# Designing a nanobody against Klebsiella pneumoniae primosomal protein I

The starting design is a 118-residue nanobody (VHH) that meets primosomal protein I from Klebsiella pneumoniae with all three CDR loops and part of its framework. Every structure here is computed, and every statement about binding rests on calculation rather than experiment.

Target sequence: MARIRTVKPEFWTDEKVVECSIPARLLFIGLFNFANDMGCLERSPKRLKMQIFPADALDCEPLIQELITHGLLIEYSVNDVCYLQIKGFP

Starting nanobody: QVQLQESGGGLVQPGGSLRLSCAASGSISSIYSSGWYRQVPGKERELVATIYSTGKTAFADSARGRFTISRGNAKNTVYLQMNNLKPEDTAVYYCWSITEGRRIGTTWGQGTQVTVSS

Predicted starting complex, target first:
């Protein structure tokens, strides 16, 4: 389910990443641990909030939308279930 | 701390327009992003529009092409321009901001009613 994952040094200077807010960047790094080996996970803002920001009164929906808007996540649906794919996942 | 106050709601005929305002006060420099949710009684809130600190925007599919979101010159006010309104747009509209203080968080306004009469 959760996996130990690495963050490449190039992440910090990526053109798309630097355009995102600091909370969105932190969410994105957090997604690495919960995505499968294909870089995919269920689009569940409530679950992601509990997994990545458990102590913060933070709504993750706008942060997920921010990552999609800046080209870091791809949103898709299978049988009416929404998923996210991390773009460029190692 | 940031406080948000919505205004501009009301009753409008189908096809009409409304402009909602969200005035922020307090630690305005701590705002990362702002936007609008809407809620119909008995349903979960829907994220309608977001404006990021970069000026980039995003919209729900139901709002795309009809709504625009912008900031005022001083960046302490966020506007939602709603055009070609439909009865399905009837809801309470809440502005929100993601803010940094001691902890990251989402701050909410108290809501403003938009009613599109059929």
């Amino acid at each position: 389910m959760a996996r130990i994952r690495t963050v490449k040094p190039e992440f910090w200077t990526d053109e798309k990443v630097v355009e995102c807010s600091i909370p969105a960047r932190l969410l994105f790094i957090g997604l690495f641990n919960f995505a499968n080996d294909m870089g995919c996970l269920e689009r569940s803002p409530k679950r992601l909030k509990m997994q990545i920001f458990p102590a913060d009164a933070l709504d993750c929906e706008p942060l997920i939308q921010e990552l999609i808007t800046h080209g870091l996540l791809i949103e898709y649906s299978v049988n009416d279930v929404c998923y996210l794919q991390i773009k460029g996942f190692p | 701390q940031v406080q948000l106050q919505e205004s501009g709601g009301g009753l409008v005929q189908p096809g009409g327009s409304l402009r909602l305002s969200c005035a922020a006060s307090g630690s305005i420099s701590s705002i990362y992003s702002s936007g609008w949710y809407r809620q119909v009684p008995g349903k979960e809130r829907e994220l309608v529009a977001t404006i990021y600190s970069t000026g980039k925007t995003a919209f729900a599919d139901s709002a795309r092409g009809r709504f625009t979101i912008s900031r005022g010159n001083a960046k302490n006010t966020v506007y939602l321009q709603m055009n070609n309104l439909k009865p399905e747009d009837t809801a309470v509209y809440y502005c929100w901001s993601i803010t940094e203080g001691r902890r990251i968080g989402t701050t909410w306004g108290q809501g403003t009613q938009v009613t599109v009469s059929s």

Numbering is sequential along each chain and follows no antibody scheme. In CDR1, Tyr32 rests on the target's Ser21, Ile22 and Pro23. In CDR2, Thr50, Tyr52, Lys56 and Ala58 cover a helical stretch of the target that includes Gln65, Glu66, Thr69 and His70.

In CDR3, Trp96, Ile98 and Ile104 share a nonpolar patch formed by the target's Pro23, Leu58, Pro62 and Leu63, while Arg103 and Thr106 engage the target loop around Asp56 to Asp59. From the framework, Tyr37 hydrogen-bonds to the target's Asp59, Glu44 pairs with its Lys46, and Leu47 lies against its Glu61, Pro62 and Gln65.

Each variant is built on the best design so far, the current lead, and compared with it.

## 1. Position 57 in CDR2

Leucine in place of Thr57 ranks about the same as the starting design. Either side chain only grazes the target's Thr69, which probably explains why a more hydrophobic residue makes little difference. The nanobody's Trp108 picks up a contact with the target's Asp59, but the mutation is not kept.

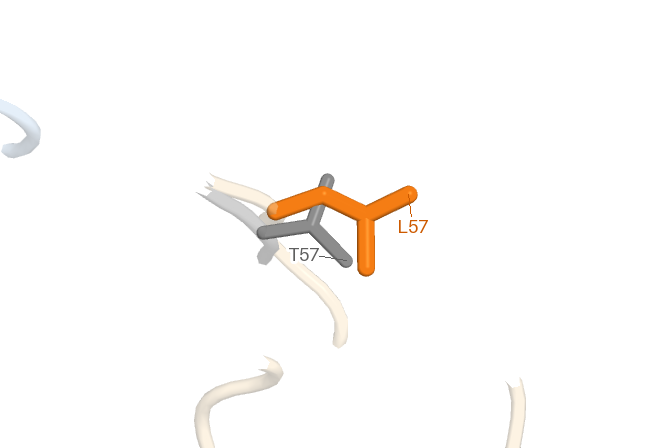
Leucine in place of Thr57, with no target residue near enough to draw; close-ups show old side chains in gray, new ones in orange and target residues in blue. These views use one predicted model apiece and draw its polar contacts as dashes; the description keeps to bonds found in a majority of the models.

## 2. Position 105 in CDR3

Aspartate in place of Gly105 gives a predicted loss. The position still just brushes the target's Ala57 and Leu58, while neighboring Ile104 loses contact with the target's Asp56. An added negative charge may suit this acidic target loop poorly, or CDR3 may need glycine's flexibility. Gly105 stays.

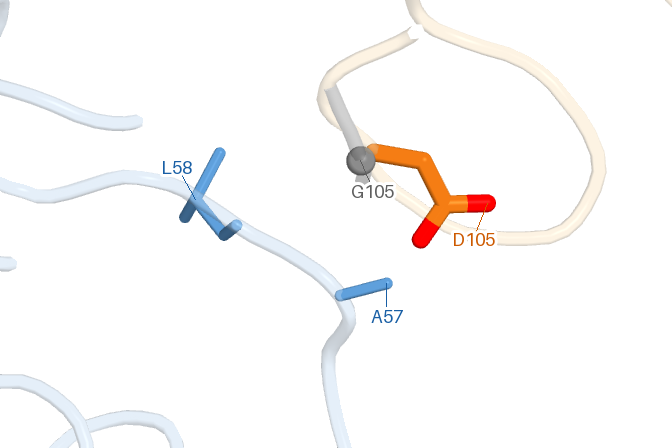
Aspartate in place of Gly105, with target residues Ala57 and Leu58.

## 3. Position 54 in CDR2

With serine in place of Thr54, the variant ranks better. Threonine only skims the target's Glu19 and His70, whereas serine hydrogen-bonds to His70, perhaps because its hydroxyl turns more freely without the methyl group. Elsewhere, Trp108 reaches the target's Asp59 and Tyr32 leaves the target's Ile22. This becomes the current lead.

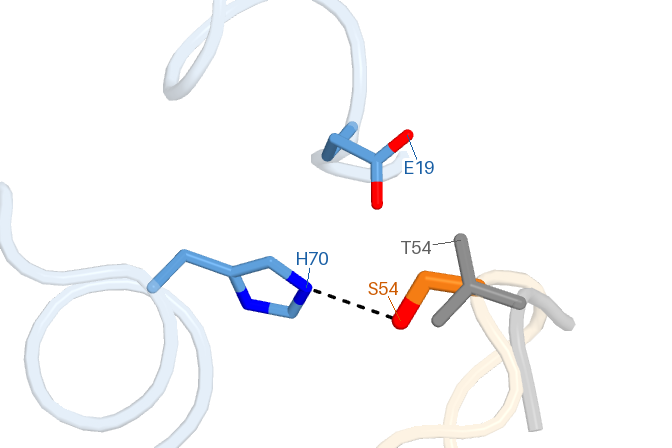
Serine in place of Thr54, with target residues Glu19 and His70.

## 4. Position 106 in CDR3

Lysine in place of Thr106 brings a large predicted loss. Threonine lies against the target's Asp59, hydrogen-bonds to its backbone, and makes a main-chain hydrogen bond with the target's Ala57. With lysine, the complex cannot be placed reliably. The long side chain probably fits badly despite the acidic neighbor, and it is dropped.

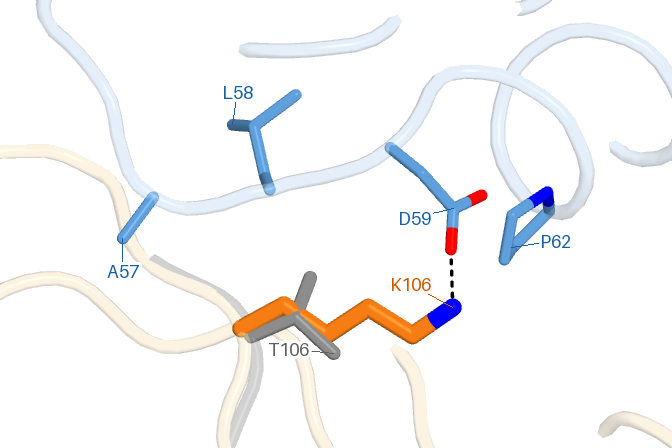
Lysine in place of Thr106, with target residues Ala57, Leu58, Asp59 and Pro62.

## 5. Position 98 in CDR3

Leucine in place of Ile98 yields a predicted gain. The side chain keeps the target's Leu63 and trades Leu58 and Pro62 for Pro23. The nanobody's Thr106 now meets Leu58, and Trp108 withdraws from the target's Asp59. The two isomers are similarly hydrophobic, so shape is the likely reason. Leu98 joins Ser54 in the current lead.

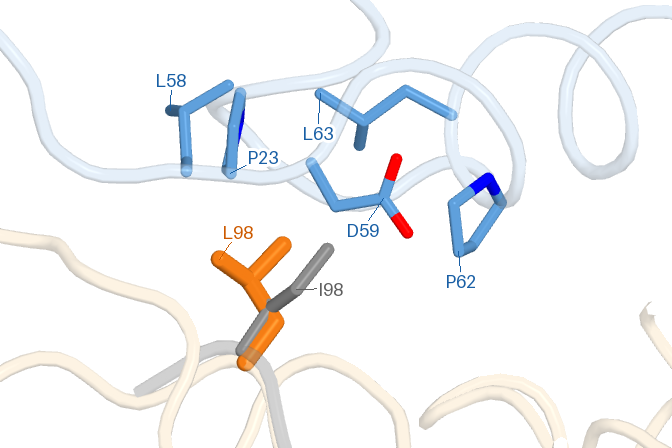
Leucine in place of Ile98, with target residues Pro23, Leu58, Asp59, Pro62 and Leu63.

## 6. Positions 53, 54 and 105

This variant has threonine in place of Ser53, glutamine in place of Ser54 and phenylalanine in place of Gly105, and it ranks far worse. Position 53 loses its faint contact with the target's Ser21, and Gln54 bonds to the backbone of the target's Glu19 instead of to His70. Phe105 rests on the target's Ala57, but Ile104 again leaves the target's Asp56. No single mutation can be blamed, and none is kept.

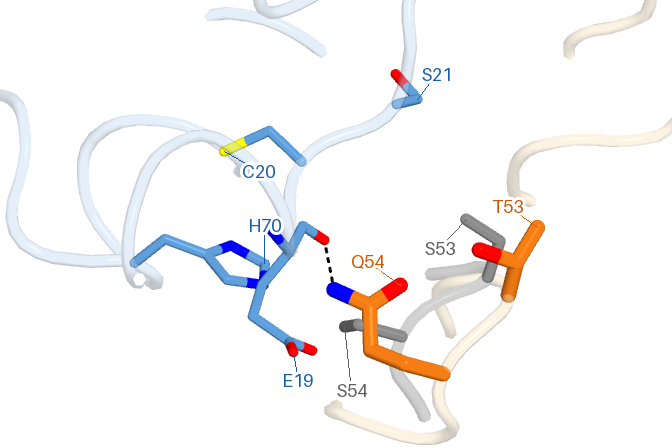
Glutamine in place of Ser54 and threonine in place of Ser53, with target residues Glu19, Cys20, Ser21 and His70.

## 7. Position 106 in CDR3

Histidine in place of Thr106 ranks far worse than the current lead. It preserves the hydrogen bonds to the target loop and reaches further, to the target's Pro62 and Leu63. However, Leu98 loses Leu63, Tyr32 loses the target's Pro23, and Tyr52 loses a bond to the Pro62 backbone. The ring seems to displace its neighbors, and a new salt bridge from Lys56 to the target's Glu19 does not compensate. Thr106 stays.

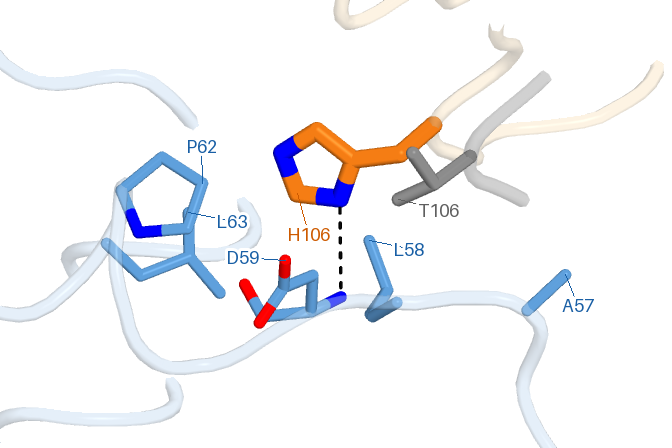
Histidine in place of Thr106, with target residues Ala57, Leu58, Asp59, Pro62 and Leu63.

## 8. Position 52 in CDR2

For arginine in place of Tyr52, the predicted loss is large. Tyrosine lies across the target's Glu66, Thr69 and His70, hydrogen-bonding to Gln65 and to the backbone of Pro62 and Glu66. The arginine variant has no dependable binding position, which suggests that a flexible, charged chain cannot stand in for the ring. It is discarded.

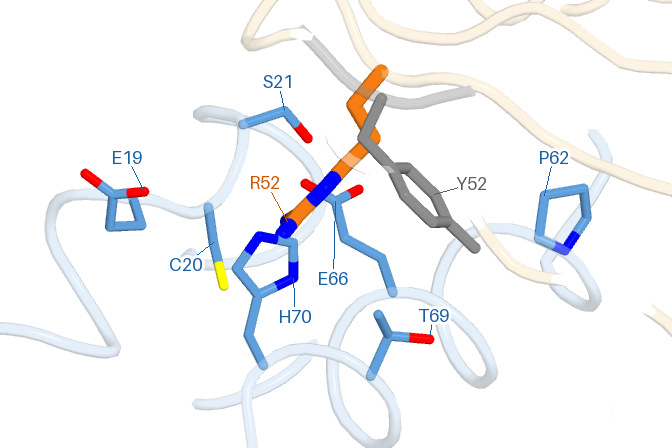
Arginine in place of Tyr52, laid onto the earlier design's pose, with target residues including Pro62, Glu66, Thr69 and His70.

## 9. Position 32 in CDR1

Arginine in place of Tyr32 ranks far worse. It keeps the target's Ser21 but gives up Pro23, a natural partner for an aromatic ring. The interface also shifts: Glu100 reaches the target's Ile22 and Pro23 and Lys56 pairs with its Glu19, while Tyr37 loses contact with its Asp59 and both Arg103 and Ile104 leave its Asp56. Tyr32 is retained.

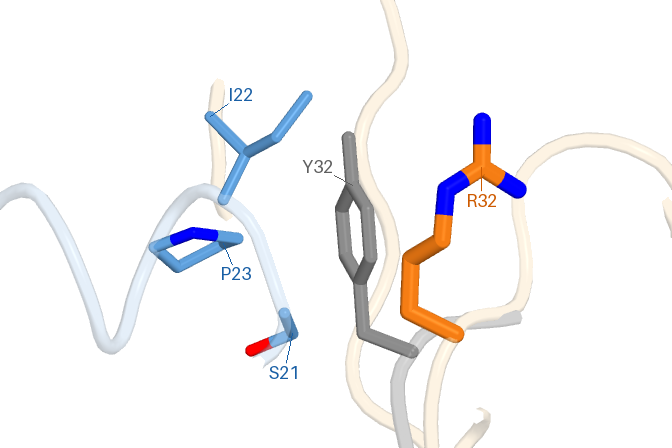
Arginine in place of Tyr32, with target residues Ser21, Ile22 and Pro23.

## 10. Position 106 in CDR3

Tryptophan in place of Thr106 produces a large predicted loss. The indole touches the target's Leu58, Asp59 and Pro62, but the hydrogen bonds to the loop backbone disappear, probably because its bulk pushes CDR3 away. Tyr37, Tyr52 and Arg103 also lose interactions. Salt bridges from Glu44 and Lys56 to the target's Lys46 and Glu19 do not rescue the variant, and the current lead stands.

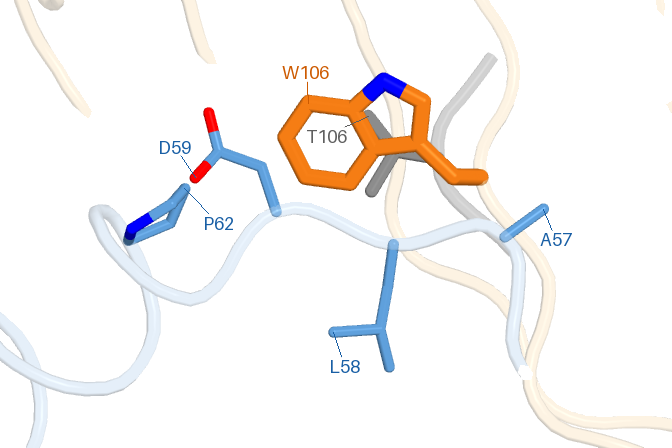
Tryptophan in place of Thr106, with target residues Ala57, Leu58, Asp59 and Pro62.

## 11. Positions 56, 103 and 104

Together, serine in place of Lys56, asparagine in place of Arg103 and valine in place of Ile104 rank far worse. Ser56 no longer reaches the target's Thr69 and His70. Asn103 and Val104 both fall short of the target's Asp56, though valine keeps Pro23 and Leu58. Among other shifts, Ser54 loses its bond to His70 and Leu98 leaves the target's Leu63. Shortening three side chains appears to thin the interface, but their separate effects are unknown. All three are dropped.

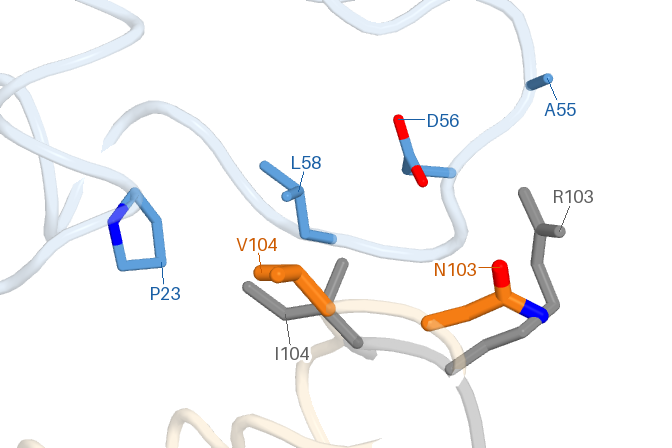
Valine in place of Ile104 and asparagine in place of Arg103, with target residues Pro23, Ala55, Asp56 and Leu58.

## 12. Positions 52, 101 and 103

Phenylalanine in place of Tyr52, serine in place of Gly101 and glycine in place of Arg103 combine for a predicted gain. Phe52 gives up tyrosine's hydrogen bonds but lies along the target's Gln65, Glu66, Thr69 and His70. Nearby, Ser54 settles against His70 and Lys56 pairs with the target's Glu19. Position 101 has no lasting target contact before or after, and Gly103 forfeits the salt bridge to the target's Asp56.

Neither the tyrosine hydroxyl nor that salt bridge appears essential, although the gain cannot be assigned to one mutation. All three enter the current lead.

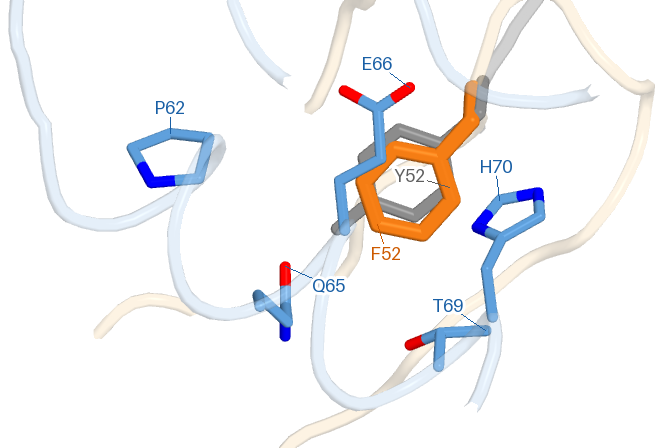
Phenylalanine in place of Tyr52, with target residues Pro62, Gln65, Glu66, Thr69 and His70.

## 13. Positions 52, 98 and 104

With leucine in place of Phe52, serine in place of Leu98 and asparagine in place of Ile104, the design ranks far worse. No trustworthy arrangement of the complex emerges. The variant removes the ring from the target helix and makes polar two residues that covered the target's Pro23, Leu58 and Leu63. Any of these changes could be responsible, and none is carried forward.

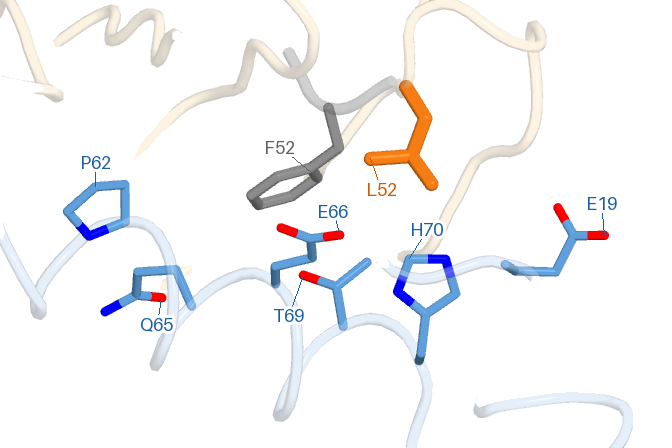
Leucine in place of Phe52, with target residues Glu19, Pro62, Gln65, Glu66, Thr69 and His70.

## 14. Position 106 in CDR3

Serine in place of Thr106 ranks worse. The main-chain bond to the target's Ala57 survives, but the contacts with its Leu58 and Asp59 go, including the bond to the Asp59 backbone. Tyr37 and Ile104 also lose contacts with this loop. Threonine's methyl group probably fills space and orients the hydroxyl, and Thr106 remains.

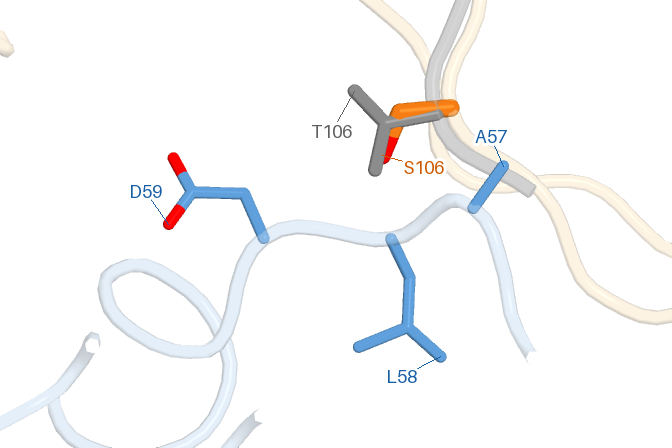
Serine in place of Thr106, with target residues Ala57, Leu58 and Asp59.

## 15. Position 32 in CDR1

Arginine in place of Tyr32, now on the lead containing Phe52, again gives a large predicted loss. This time it holds neither Ser21 nor Pro23 of the target, and Leu98 slips off the target's Leu63. The same result in two backgrounds supports a role for the ring against Pro23. The current lead is unchanged.

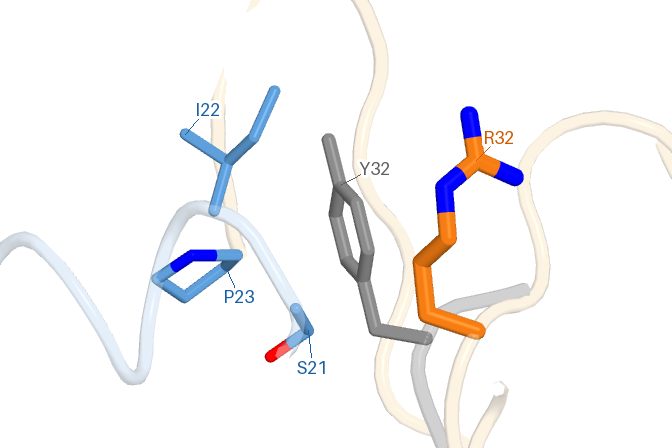
Arginine in place of Tyr32, with target residues Ser21, Ile22 and Pro23.

## 16. Positions 53, 54 and 58 in CDR2

Asparagine in place of Ser53, histidine in place of Ser54 and asparagine in place of Ala58 together rank far worse. Asn53 makes no stable target contact, and His54 touches the target's Glu19 but abandons His70. Asn58 bonds to the target's Gln65 while Thr50 loses its own bond there, and Lys56 loses its salt bridge to Glu19. The larger side chains may crowd CDR2, though none is tested alone. The set is dropped.

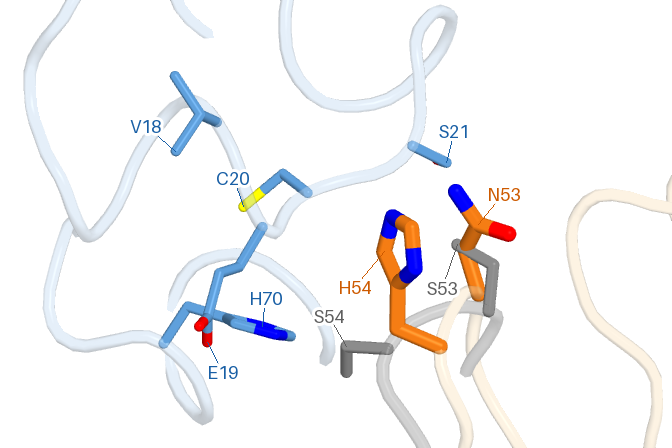
Histidine in place of Ser54 and asparagine in place of Ser53, with target residues including Glu19, Ser21 and His70.

## 17. Position 106 in CDR3

Tyrosine in place of Thr106 leads to a large predicted loss. It keeps the main-chain bond to the target's Ala57 and touches Asp59 and Pro62, but loses Leu58 and the bond to the Asp59 backbone. As with the other rings tried here, reaching Pro62 seems a poor exchange for threonine's compact fit. Tyrosine is not adopted.

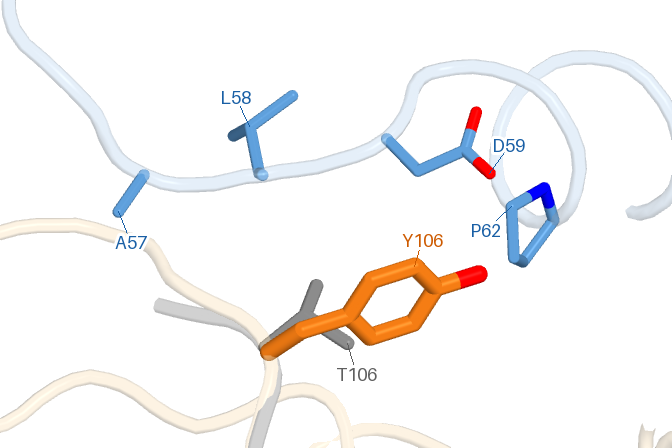
Tyrosine in place of Thr106, with target residues Ala57, Leu58, Asp59 and Pro62.

## 18. Position 52 in CDR2

Alanine in place of Phe52 ranks far worse. Without the ring that spans the target's Gln65, Glu66, Thr69 and His70, the nanobody's placement becomes uncertain. Because this mutation comes alone, it points to the ring as an anchor for CDR2. Phe52 stays.

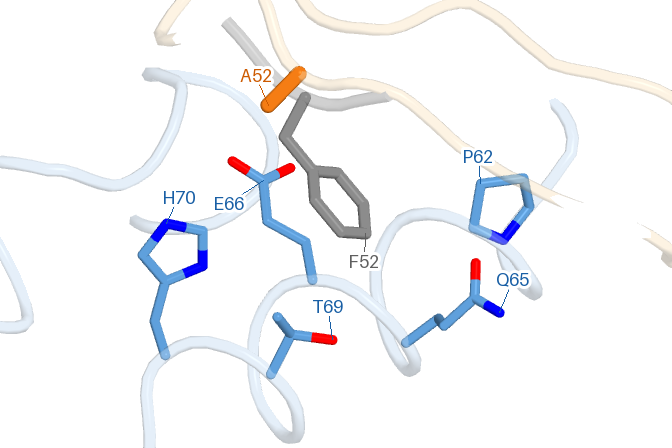
Alanine in place of Phe52, laid onto the earlier design's pose, with target residues Pro62, Gln65, Glu66, Thr69 and His70.

## The final design

The best design overall is variant 12, which carries Phe52, Ser54, Leu98, Ser101 and Gly103. It ranks far better than the start, and its interface is predicted with confidence.

Final nanobody: QVQLQESGGGLVQPGGSLRLSCAASGSISSIYSSGWYRQVPGKERELVATIFSSGKTAFADSARGRFTISRGNAKNTVYLQMNNLKPEDTAVYYCWSLTESRGIGTTWGQGTQVTVSS

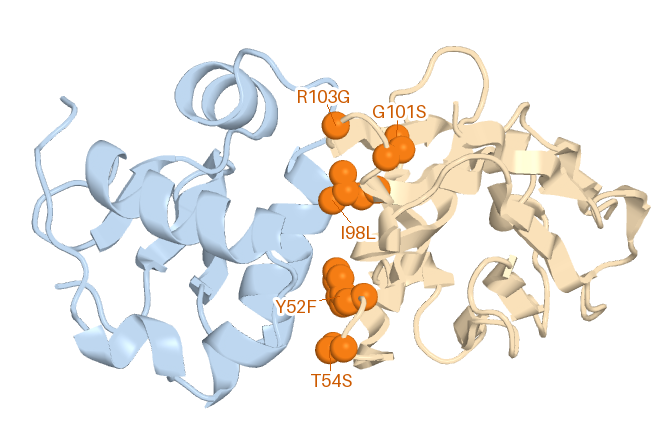
The final complex, with the target in pale blue, the nanobody in pale orange and the side chains that differ from the start as orange spheres.

## What this target wants from a binder

Along the target helix from Gln65 to His70, the predictions favor an aromatic ring at nanobody position 52 and a small hydroxyl-bearing residue, serine, at 54 to bond with His70. Thr50, Lys56 and Ala58 complete that face. The salt bridge from Lys56 to the target's Glu19 also appears in poorly ranked variants, so it is not enough by itself.

Around the target's Pro23, Leu58 and Leu63, the predictions favor ring and nonpolar contacts from Tyr32, Leu98 and Ile104, with Trp96 against the target's Pro62. Beside the target loop from Ala57 to Asp59, they favor threonine at 106, which combines a close fit with hydrogen bonds to the backbone. Serine there appears too small, and lysine, histidine, tyrosine and tryptophan too large.

The predictions argue against arginine at 32 or 52, alanine at 52, lysine at 106 and aspartate at 105, while position 57 tolerates leucine and Arg103 appears dispensable. Although the site is rich in acidic residues, the computed results favor a well-matched shape over added positive charge.